A leucine sits amid a cluster of basic side chains on one helix of the target, the Stage 0 sporulation protein A homolog from Bacillota. The starting design, a 63-residue minibinder, covers this patch with its first two helices and the loop between them. All structures and effects on binding described here are computed predictions, not laboratory measurements.

Target sequence: MEENILIVEDEERMRKLISAYLKKDGYNTLEAKNGSEAIKIFNSNETILIVLDIMMPLIDGFDVCRYIRKNSDVPIIILTAKAEEDDKLLGYELGADDYITKPFSPKILVAKTKALLKRYHGENESNNIDFHGISINELSHEVKIDNKEIYLSPKEFDLLLYFIKNKGIVLSRNKILDGVWGMDYYGDLRTVDTHIKRLREKLMDKAHLISTVRGSGYKLEVKK

Starting binder, the initial working design: NEESEEDRERRELRDVVLESLDDPPYGPFDADMLEFFIELFAPLGDPQSRRLIAELRRRLAAL

Folding the sequences together gives this model.
Amino acid sequence: MEENILIVEDEERMRKLISAYLKKDGYNTLEAKNGSEAIKIFNSNETILIVLDIMMPLIDGFDVCRYIRKNSDVPIIILTAKAEEDDKLLGYELGADDYITKPFSPKILVAKTKALLKRYHGENESNNIDFHGISINELSHEVKIDNKEIYLSPKEFDLLLYFIKNKGIVLSRNKILDGVWGMDYYGDLRTVDTHIKRLREKLMDKAHLISTVRGSGYKLEVKK
Amino acid sequence: NEESEEDRERRELRDVVLESLDDPPYGPFDADMLEFFIELFAPLGDPQSRRLIAELRRRLAAL
Repeated sequence: MEENILIVEDEERMRKLISAYLKKDGYNTLEAKNGSEAIKIFNSNETILIVLDIMMPLIDGFDVCRYIRKNSDVPIIILTAKAEEDDKLLGYELGADDYITKPFSPKILVAKTKALLKRYHGENESNNIDFHGISINELSHEVKIDNKEIYLSPKEFDLLLYFIKNKGIVLSRNKILDGVWGMDYYGDLRTVDTHIKRLREKLMDKAHLISTVRGSGYKLEVKK
Repeated sequence: NEESEEDRERRELRDVVLESLDDPPYGPFDADMLEFFIELFAPLGDPQSRRLIAELRRRLAAL
């Protein structure tokens, strides 16, 4: 299967750089600078995902999304300059699968691309880790408790992932600090305790999976 | 004179990167992207590309 990602963006620098980030991660890309070109390319090629900037002329971007959704279930990520509720509702009404607010991290765009492609192609879920009702996707940073999505800060996510990859092991505060904040981090060990508290609060009824081992640190485990 | 499509695409991206060095739309290029560009542009070989690669290497070394 050809893995062409279609990038629809009228500003050349942004379009070429988005393409470069995706190509670095192994994807083939097709580029369109307007809606007419996007529809032509979509109709003539096998496209596995579309990155669509609705900041182009408003009617053109809307027309592209509507056309594609009427004819295909291909994943669509919308790029938008606005994070307001109206822009999010419009994205969902147009049938988009995800959105990203400008300015954005290109690494997040790549991660969202990978997550959507795995979901829609039914491929291996090797980057999706499940532990007793906690589901974590290392690429997309999506976290679910009993299939309900929850929000973690970036550091809370890193902390949870670190525990899951070290399940059953007692992790000292120093080891957690080094593993999650990095060996160059010069900071207070209470940072670890603070973030574990915040993580437990967000895990709700799964908070018990992170055990305090007095005098030693913390451990992710299911107690028998 | 048939330049490959791949080589034309490399030159177009090279020009975009050169134009973006001082005002990149997604913030400064990180080490991973600087390394990627250096490797991608190396086959071009022309003086402009060599000058850009030297600048990318300088920026990579400064990180």

## Design 1: E5P, P25S

Together, E5P and P25S are predicted to impair binding severely. Binder Glu5 has no lasting contact with the target, whereas Pro25 rests on target Met14 and Leu17. The variant cannot be placed reliably, perhaps because serine makes the loop more flexible and more polar.

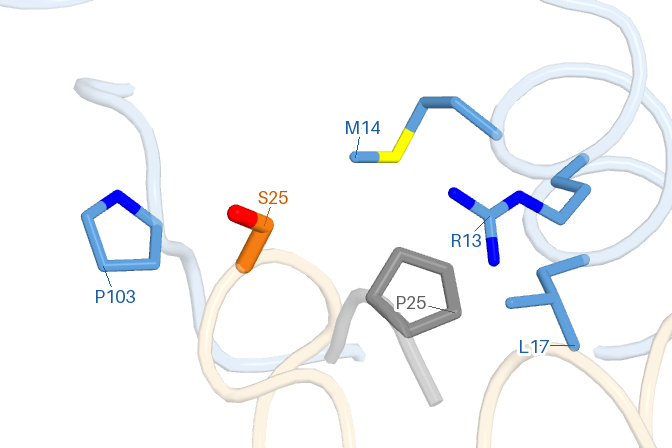
P25S beside target Arg13, Met14, Leu17 and Pro103, with the old side chain gray, the new one orange and target residues blue. The close-ups each come from a single predicted structure, whose polar contacts are dashed; the text follows the consensus of the predictions, so the two can differ.

## Design 2: V17I, Y26D, D30Y

The combination of V17I, Y26D and D30Y comes out far behind in the prediction, with no settled binding mode. Binder Val17 only grazes target Leu17, but Tyr26 lies among target Met14, Leu17, Ile18, Phe104 and Pro106 and hydrogen-bonds to the Met14 backbone. Aspartate probably suits that nonpolar hollow poorly, and D30Y also removes a salt bridge to target Lys107.

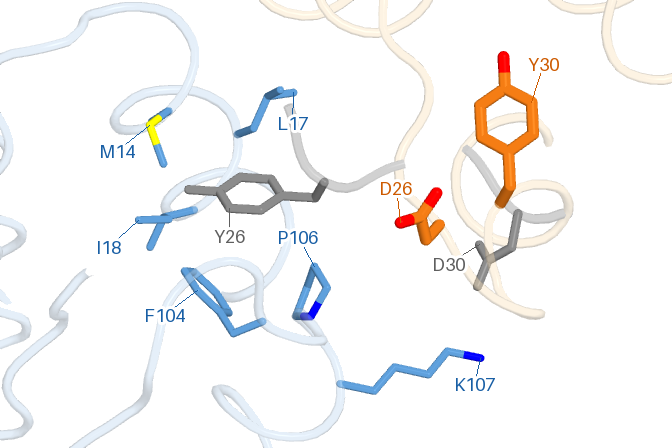
Y26D and D30Y, overlaid on the earlier pose, near target Met14, Phe104 and Lys107.

## Design 3: L13F, Y26R

Pairing L13F with Y26R is predicted to weaken binding greatly. No dependable complex emerges. Phenylalanine may crowd target Lys16 and Ala20, where binder Leu13 fits, while arginine would bring a positive charge into the hydrophobic seat of binder Tyr26.

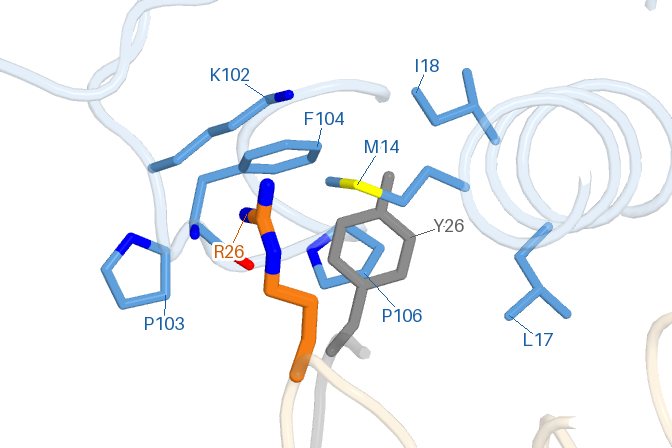
Y26R, overlaid on the earlier pose, among target Met14, Leu17, Ile18 and Phe104.

## Design 4: S20F, D30Q

With S20F and D30Q, the design comes out behind in the prediction, and its placement is uncertain. Phenylalanine cannot reproduce the hydrogen bond from binder Ser20 to target Arg13, nor glutamine the salt bridge from binder Asp30 to target Lys107. Either loss could contribute.

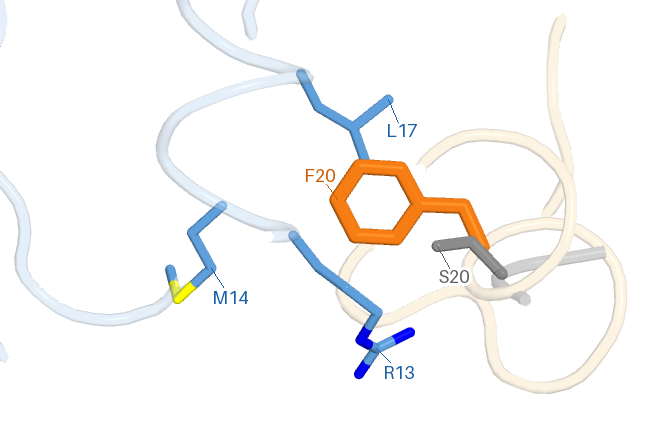
S20F, overlaid on the earlier pose, facing target Arg13, Met14 and Leu17.

## Design 5: Y26F, F29D, M33E

Y26F, F29D and M33E are predicted to impair binding sharply, leaving no clear docking position. Binder Tyr26 loses its hydroxyl, and acids replace Phe29, which covers target Leu17, and Met33, which covers target Ala20, Tyr21 and Lys24. Burying charge against this largely nonpolar surface is a plausible cost.

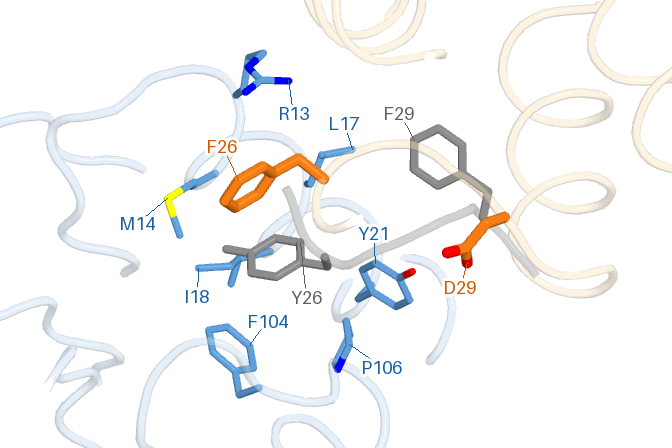
Y26F and F29D, overlaid on the earlier pose, with target Met14, Leu17 and Tyr21.

## Design 6: L13E, M33I, F36V

The prediction puts L13E, M33I and F36V far behind, without a trustworthy complex. Binder Leu13, Met33 and Phe36 all converge on target Ala20. A small alanine lets side chains approach closely, and making them charged or shorter may loosen that enclosure.

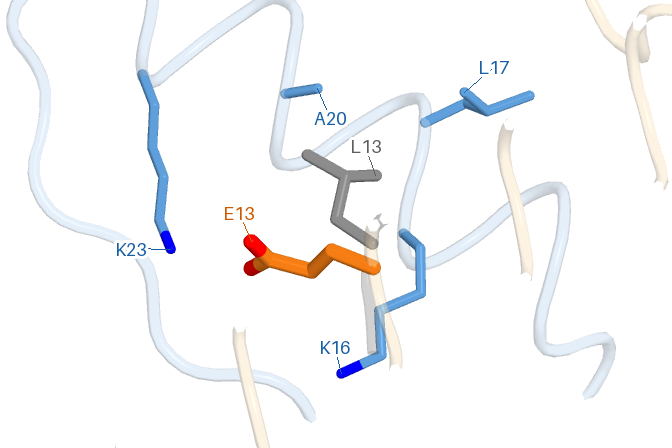
L13E, overlaid on the earlier pose, near target Lys16, Leu17, Ala20 and Lys23.

## Design 7: E5P, M33I

E5P with M33I is predicted to improve binding, and this becomes the working design. Binder Pro5 makes no sustained contact, while Ile33 keeps target Tyr21 and Lys24 but gives up Ala20. The contacts do not explain the gain. It does suggest that the accompanying mutations caused the setbacks in designs 1 and 6.

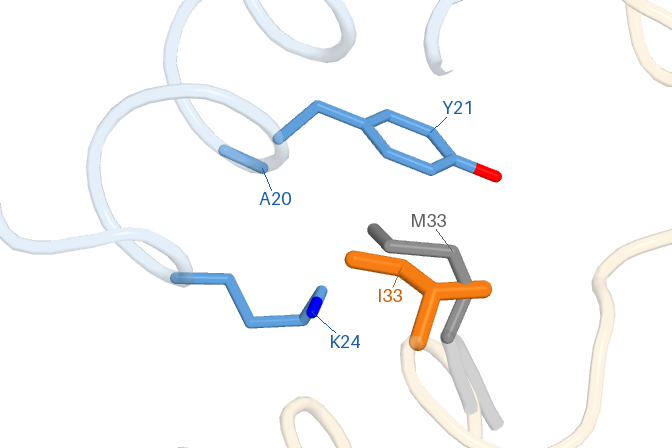
M33I beside target Ala20, Tyr21 and Lys24.

## Design 8: E9W, V16D, D32K

Introducing E9W, V16D and D32K is predicted to weaken binding drastically, and the binder finds no definite position. The salt bridge from binder Glu9 to target Lys23 is removed, and a charge replaces Val16, which nestles among target Glu12, Arg13, Lys16 and Leu17. Binder Lys32 may also repel target Lys24, which the aspartate touches.

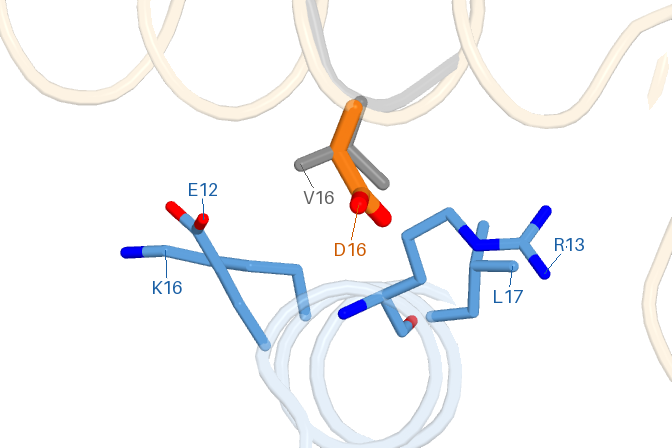
V16D, overlaid on the earlier pose, among target Glu12, Arg13, Lys16 and Leu17.

## Design 9: L13G, V16F, S20N

L13G, V16F and S20N come out far behind in the prediction, with the interface unresolved. Glycine strips away the side chain lying on target Lys16 and Ala20 and tends to destabilize helices. Phenylalanine may overfill the space of binder Val16, and asparagine may miss the serine's hydrogen bond to target Arg13.

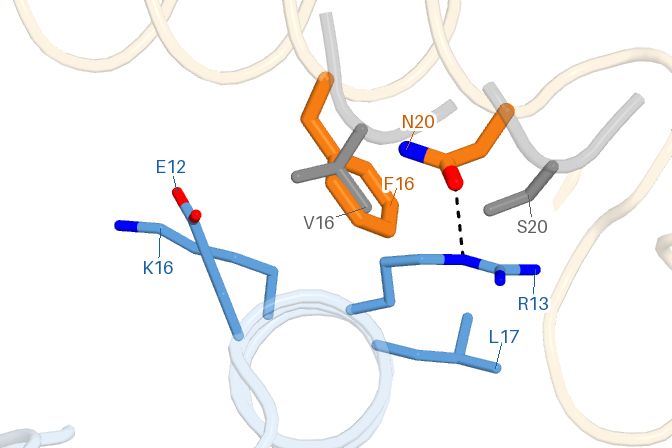
V16F and S20N with target Glu12, Arg13, Lys16 and Leu17.

## Design 10: E9D, F29V

E9D and F29V are predicted to impair binding heavily, and no reliable arrangement remains. Both preserve broad chemical character but shorten the side chain. Reach may therefore matter, either from binder Glu9 to target Lys23 or from binder Phe29 to target Leu17.

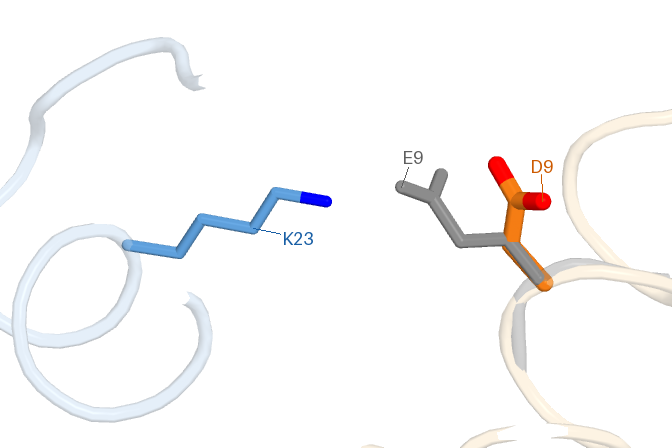
E9D, overlaid on the earlier pose, opposite target Lys23.

## Design 11: V16N, E19W, P25E

A design carrying V16N, E19W and P25E falls far behind in the prediction and docks without certainty. Binder Val16, Glu19 and Pro25 all lean on target Arg13, and the valine and proline also meet target Leu17. Polar replacements probably cover that leucine poorly, while tryptophan removes an acid beside the arginine.

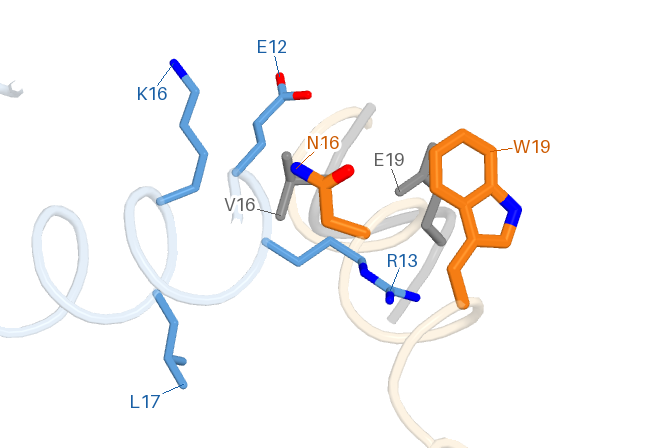
V16N and E19W near target Glu12, Arg13, Lys16 and Leu17.

## Design 12: P28Y, F36Y, L56V

P28Y, F36Y and L56V are predicted to strengthen binding, and all are carried forward. Binder Tyr28 newly brushes target Tyr21, Tyr36 retains target Lys24 but leaves Ala20 and Lys23, and position 56 stays off the interface. Meanwhile, binder Tyr26 loses its hydrogen bond to target Met14 and its contacts with Ile18 and Phe104. These shifts offer no evident reason for the gain.

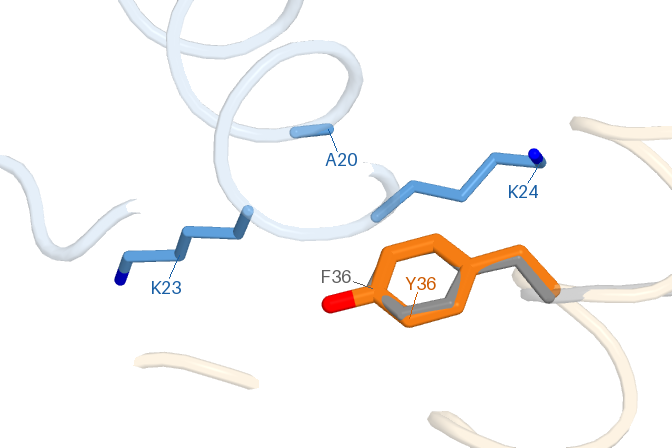
F36Y beside target Ala20, Lys23 and Lys24.

## Design 13: N1P, L18A, S20T

N1P, L18A and S20T leave predicted binding essentially unchanged and are not retained. Binder positions 1 and 18 form no persistent contacts, while Thr20 trades the hydrogen bond with target Arg13 for contact with Leu17. Binder Asp23 swaps its backbone hydrogen bond to Arg13 for a salt bridge, and Pro25 leaves Arg13 and Leu17 to join Tyr26 against target Pro103. The gains and losses may cancel.

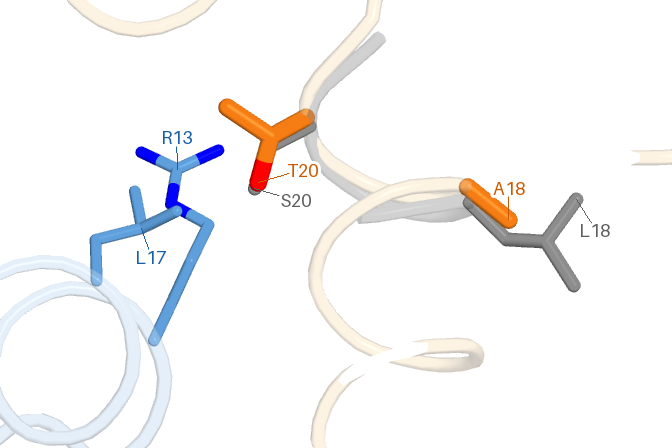
S20T and L18A with target Arg13 and Leu17, the old binder overlaid on the new pose.

## Design 14: D23Y, Y26F, D30R

Combining D23Y, Y26F and D30R is predicted to weaken binding severely, with no convincing complex. The binder loop loses acids beside target Arg13 and Lys107, and Arg30 would turn a salt bridge with that lysine into a likely repulsion. The effect of removing the binder's Tyr26 hydroxyl cannot be separated from these changes.

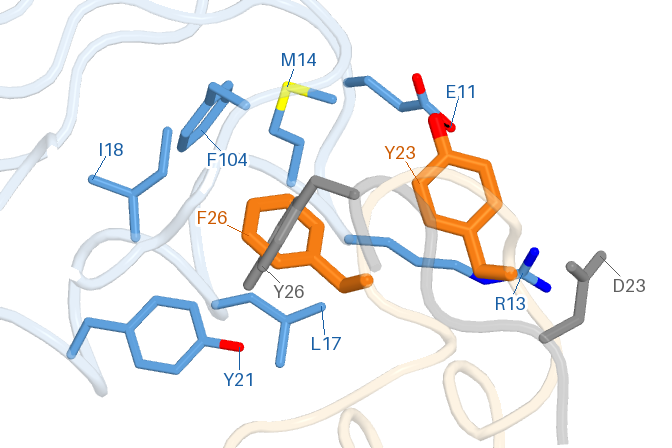
Y26F and D23Y with target Glu11, Arg13, Met14 and Leu17.

## Design 15: E2P, S20T, P25A

E2P, S20T and P25A come out ahead in the prediction and enter the working design. Binder position 2 remains uninvolved, Thr20 lies against target Arg13 and Leu17 in place of the serine's hydrogen bond, and Ala25 leaves those residues to skim target Met14 and Pro103.

Binder Glu19 gains a salt bridge to target Arg13, and Tyr26 leaves target Pro106 and hydrogen-bonds to Glu11. This may outweigh losing the backbone bond of binder Asp23 and the salt bridge of Asp30. Since S20T also appears in the neutral design 13, it cannot be credited alone.

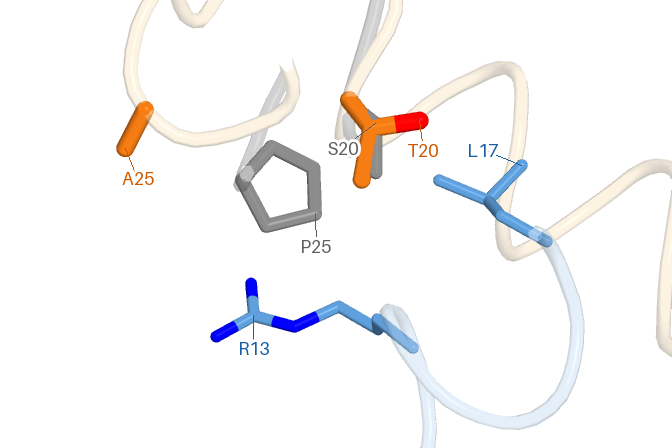
P25A and S20T with target Arg13 and Leu17, the old binder overlaid on the new pose.

## Design 16: Y26E, Y28F, D32Y

Y26E, Y28F and D32Y are predicted to impair binding greatly. Binder Glu26 and Asp23 form salt bridges with target Arg13, Tyr32 hydrogen-bonds to target Asp25 and the Lys24 backbone, and binder Phe28 stays marginal. These additions apparently cannot replace the ring of binder Tyr26 over target Met14 and Leu17, or the packing lost by binder Glu19 and Thr20.

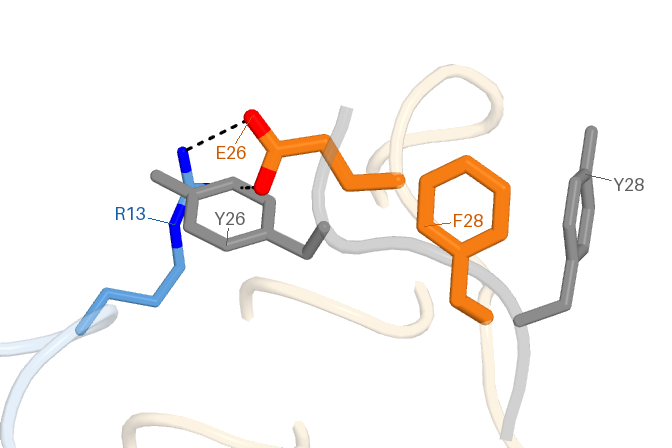
Y26E and Y28F with target Arg13, the old binder overlaid on the new pose.

## Design 17: Y26N, Y28W, F29V

With Y26N, Y28W and F29V, the design comes out far behind in the prediction. Binder Trp28 settles against target Leu17, Tyr21 and Pro106, and Asp30 regains its salt bridge to target Lys107. However, binder Asn26 disengages, Val29 only grazes target Tyr21, and Glu19 releases target Arg13. A large ring nearby seems an inadequate substitute for those at positions 26 and 29.

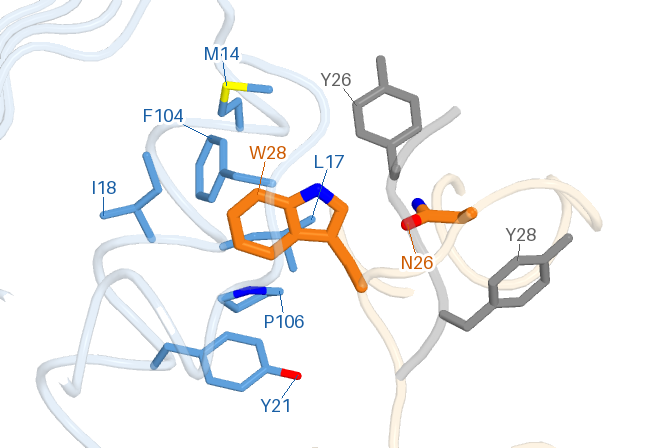
Y26N and Y28W near target Leu17, Tyr21 and Pro106, the old binder overlaid on the new pose.

## Design 18: T20W, D30Y, Y36D

T20W, D30Y and Y36D are predicted to weaken binding sharply, leaving the binder's position in doubt. Tryptophan may be too bulky where binder Thr20 meets target Arg13 and Leu17. The other mutations remove an acid beside target Lys107 and a ring resting on target Lys24.

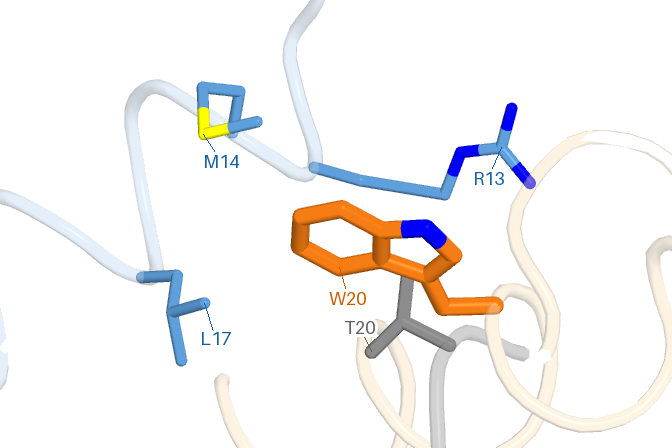
T20W with target Arg13, Met14 and Leu17.

## The resulting binder

Design 15 is the best overall, carrying E2P, E5P, S20T, P25A, P28Y, M33I, F36Y and L56V. It comes out far ahead of the starting design in the prediction, with a confidently modelled interface.

Final sequence: NPESPEDRERRELRDVVLETLDDPAYGYFDADILEYFIELFAPLGDPQSRRLIAEVRRRLAAL

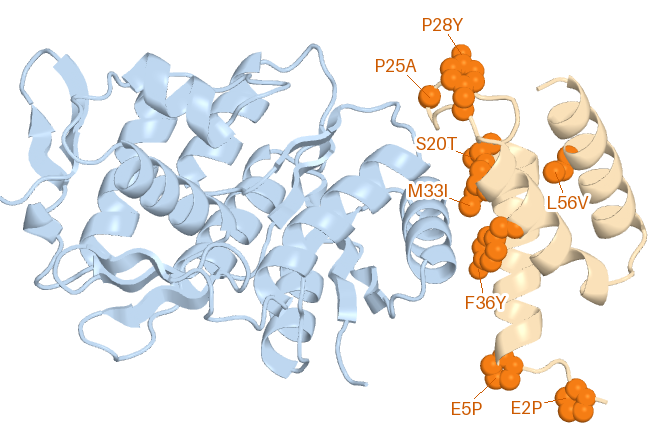
The final complex, with the target pale blue, the binder pale orange and side chains that differ from the start as orange spheres.

The predictions favor a binder that covers the nonpolar strip of target Met14, Leu17, Ala20 and Tyr21. On the binder, this means aliphatic side chains at positions 13, 16 and 33, a small residue such as threonine at 20, and aromatic rings at 26 and 29, with another at 36 against target Lys24. Tyrosine at 26 combines this packing with hydrogen bonds to target Glu11 and Arg13. Around the rim, the predictions favor acids, with binder Glu9, Glu19 and Asp30 facing target Lys23, Arg13 and Lys107, respectively.

Because the mutations come in groups, these preferences remain inferences. Within that limit, the predictions argue against charges in the nonpolar center, bulky residues at binder positions 16 and 20, loss of the rings at 26 and 29, and positive charges opposite the target's lysines.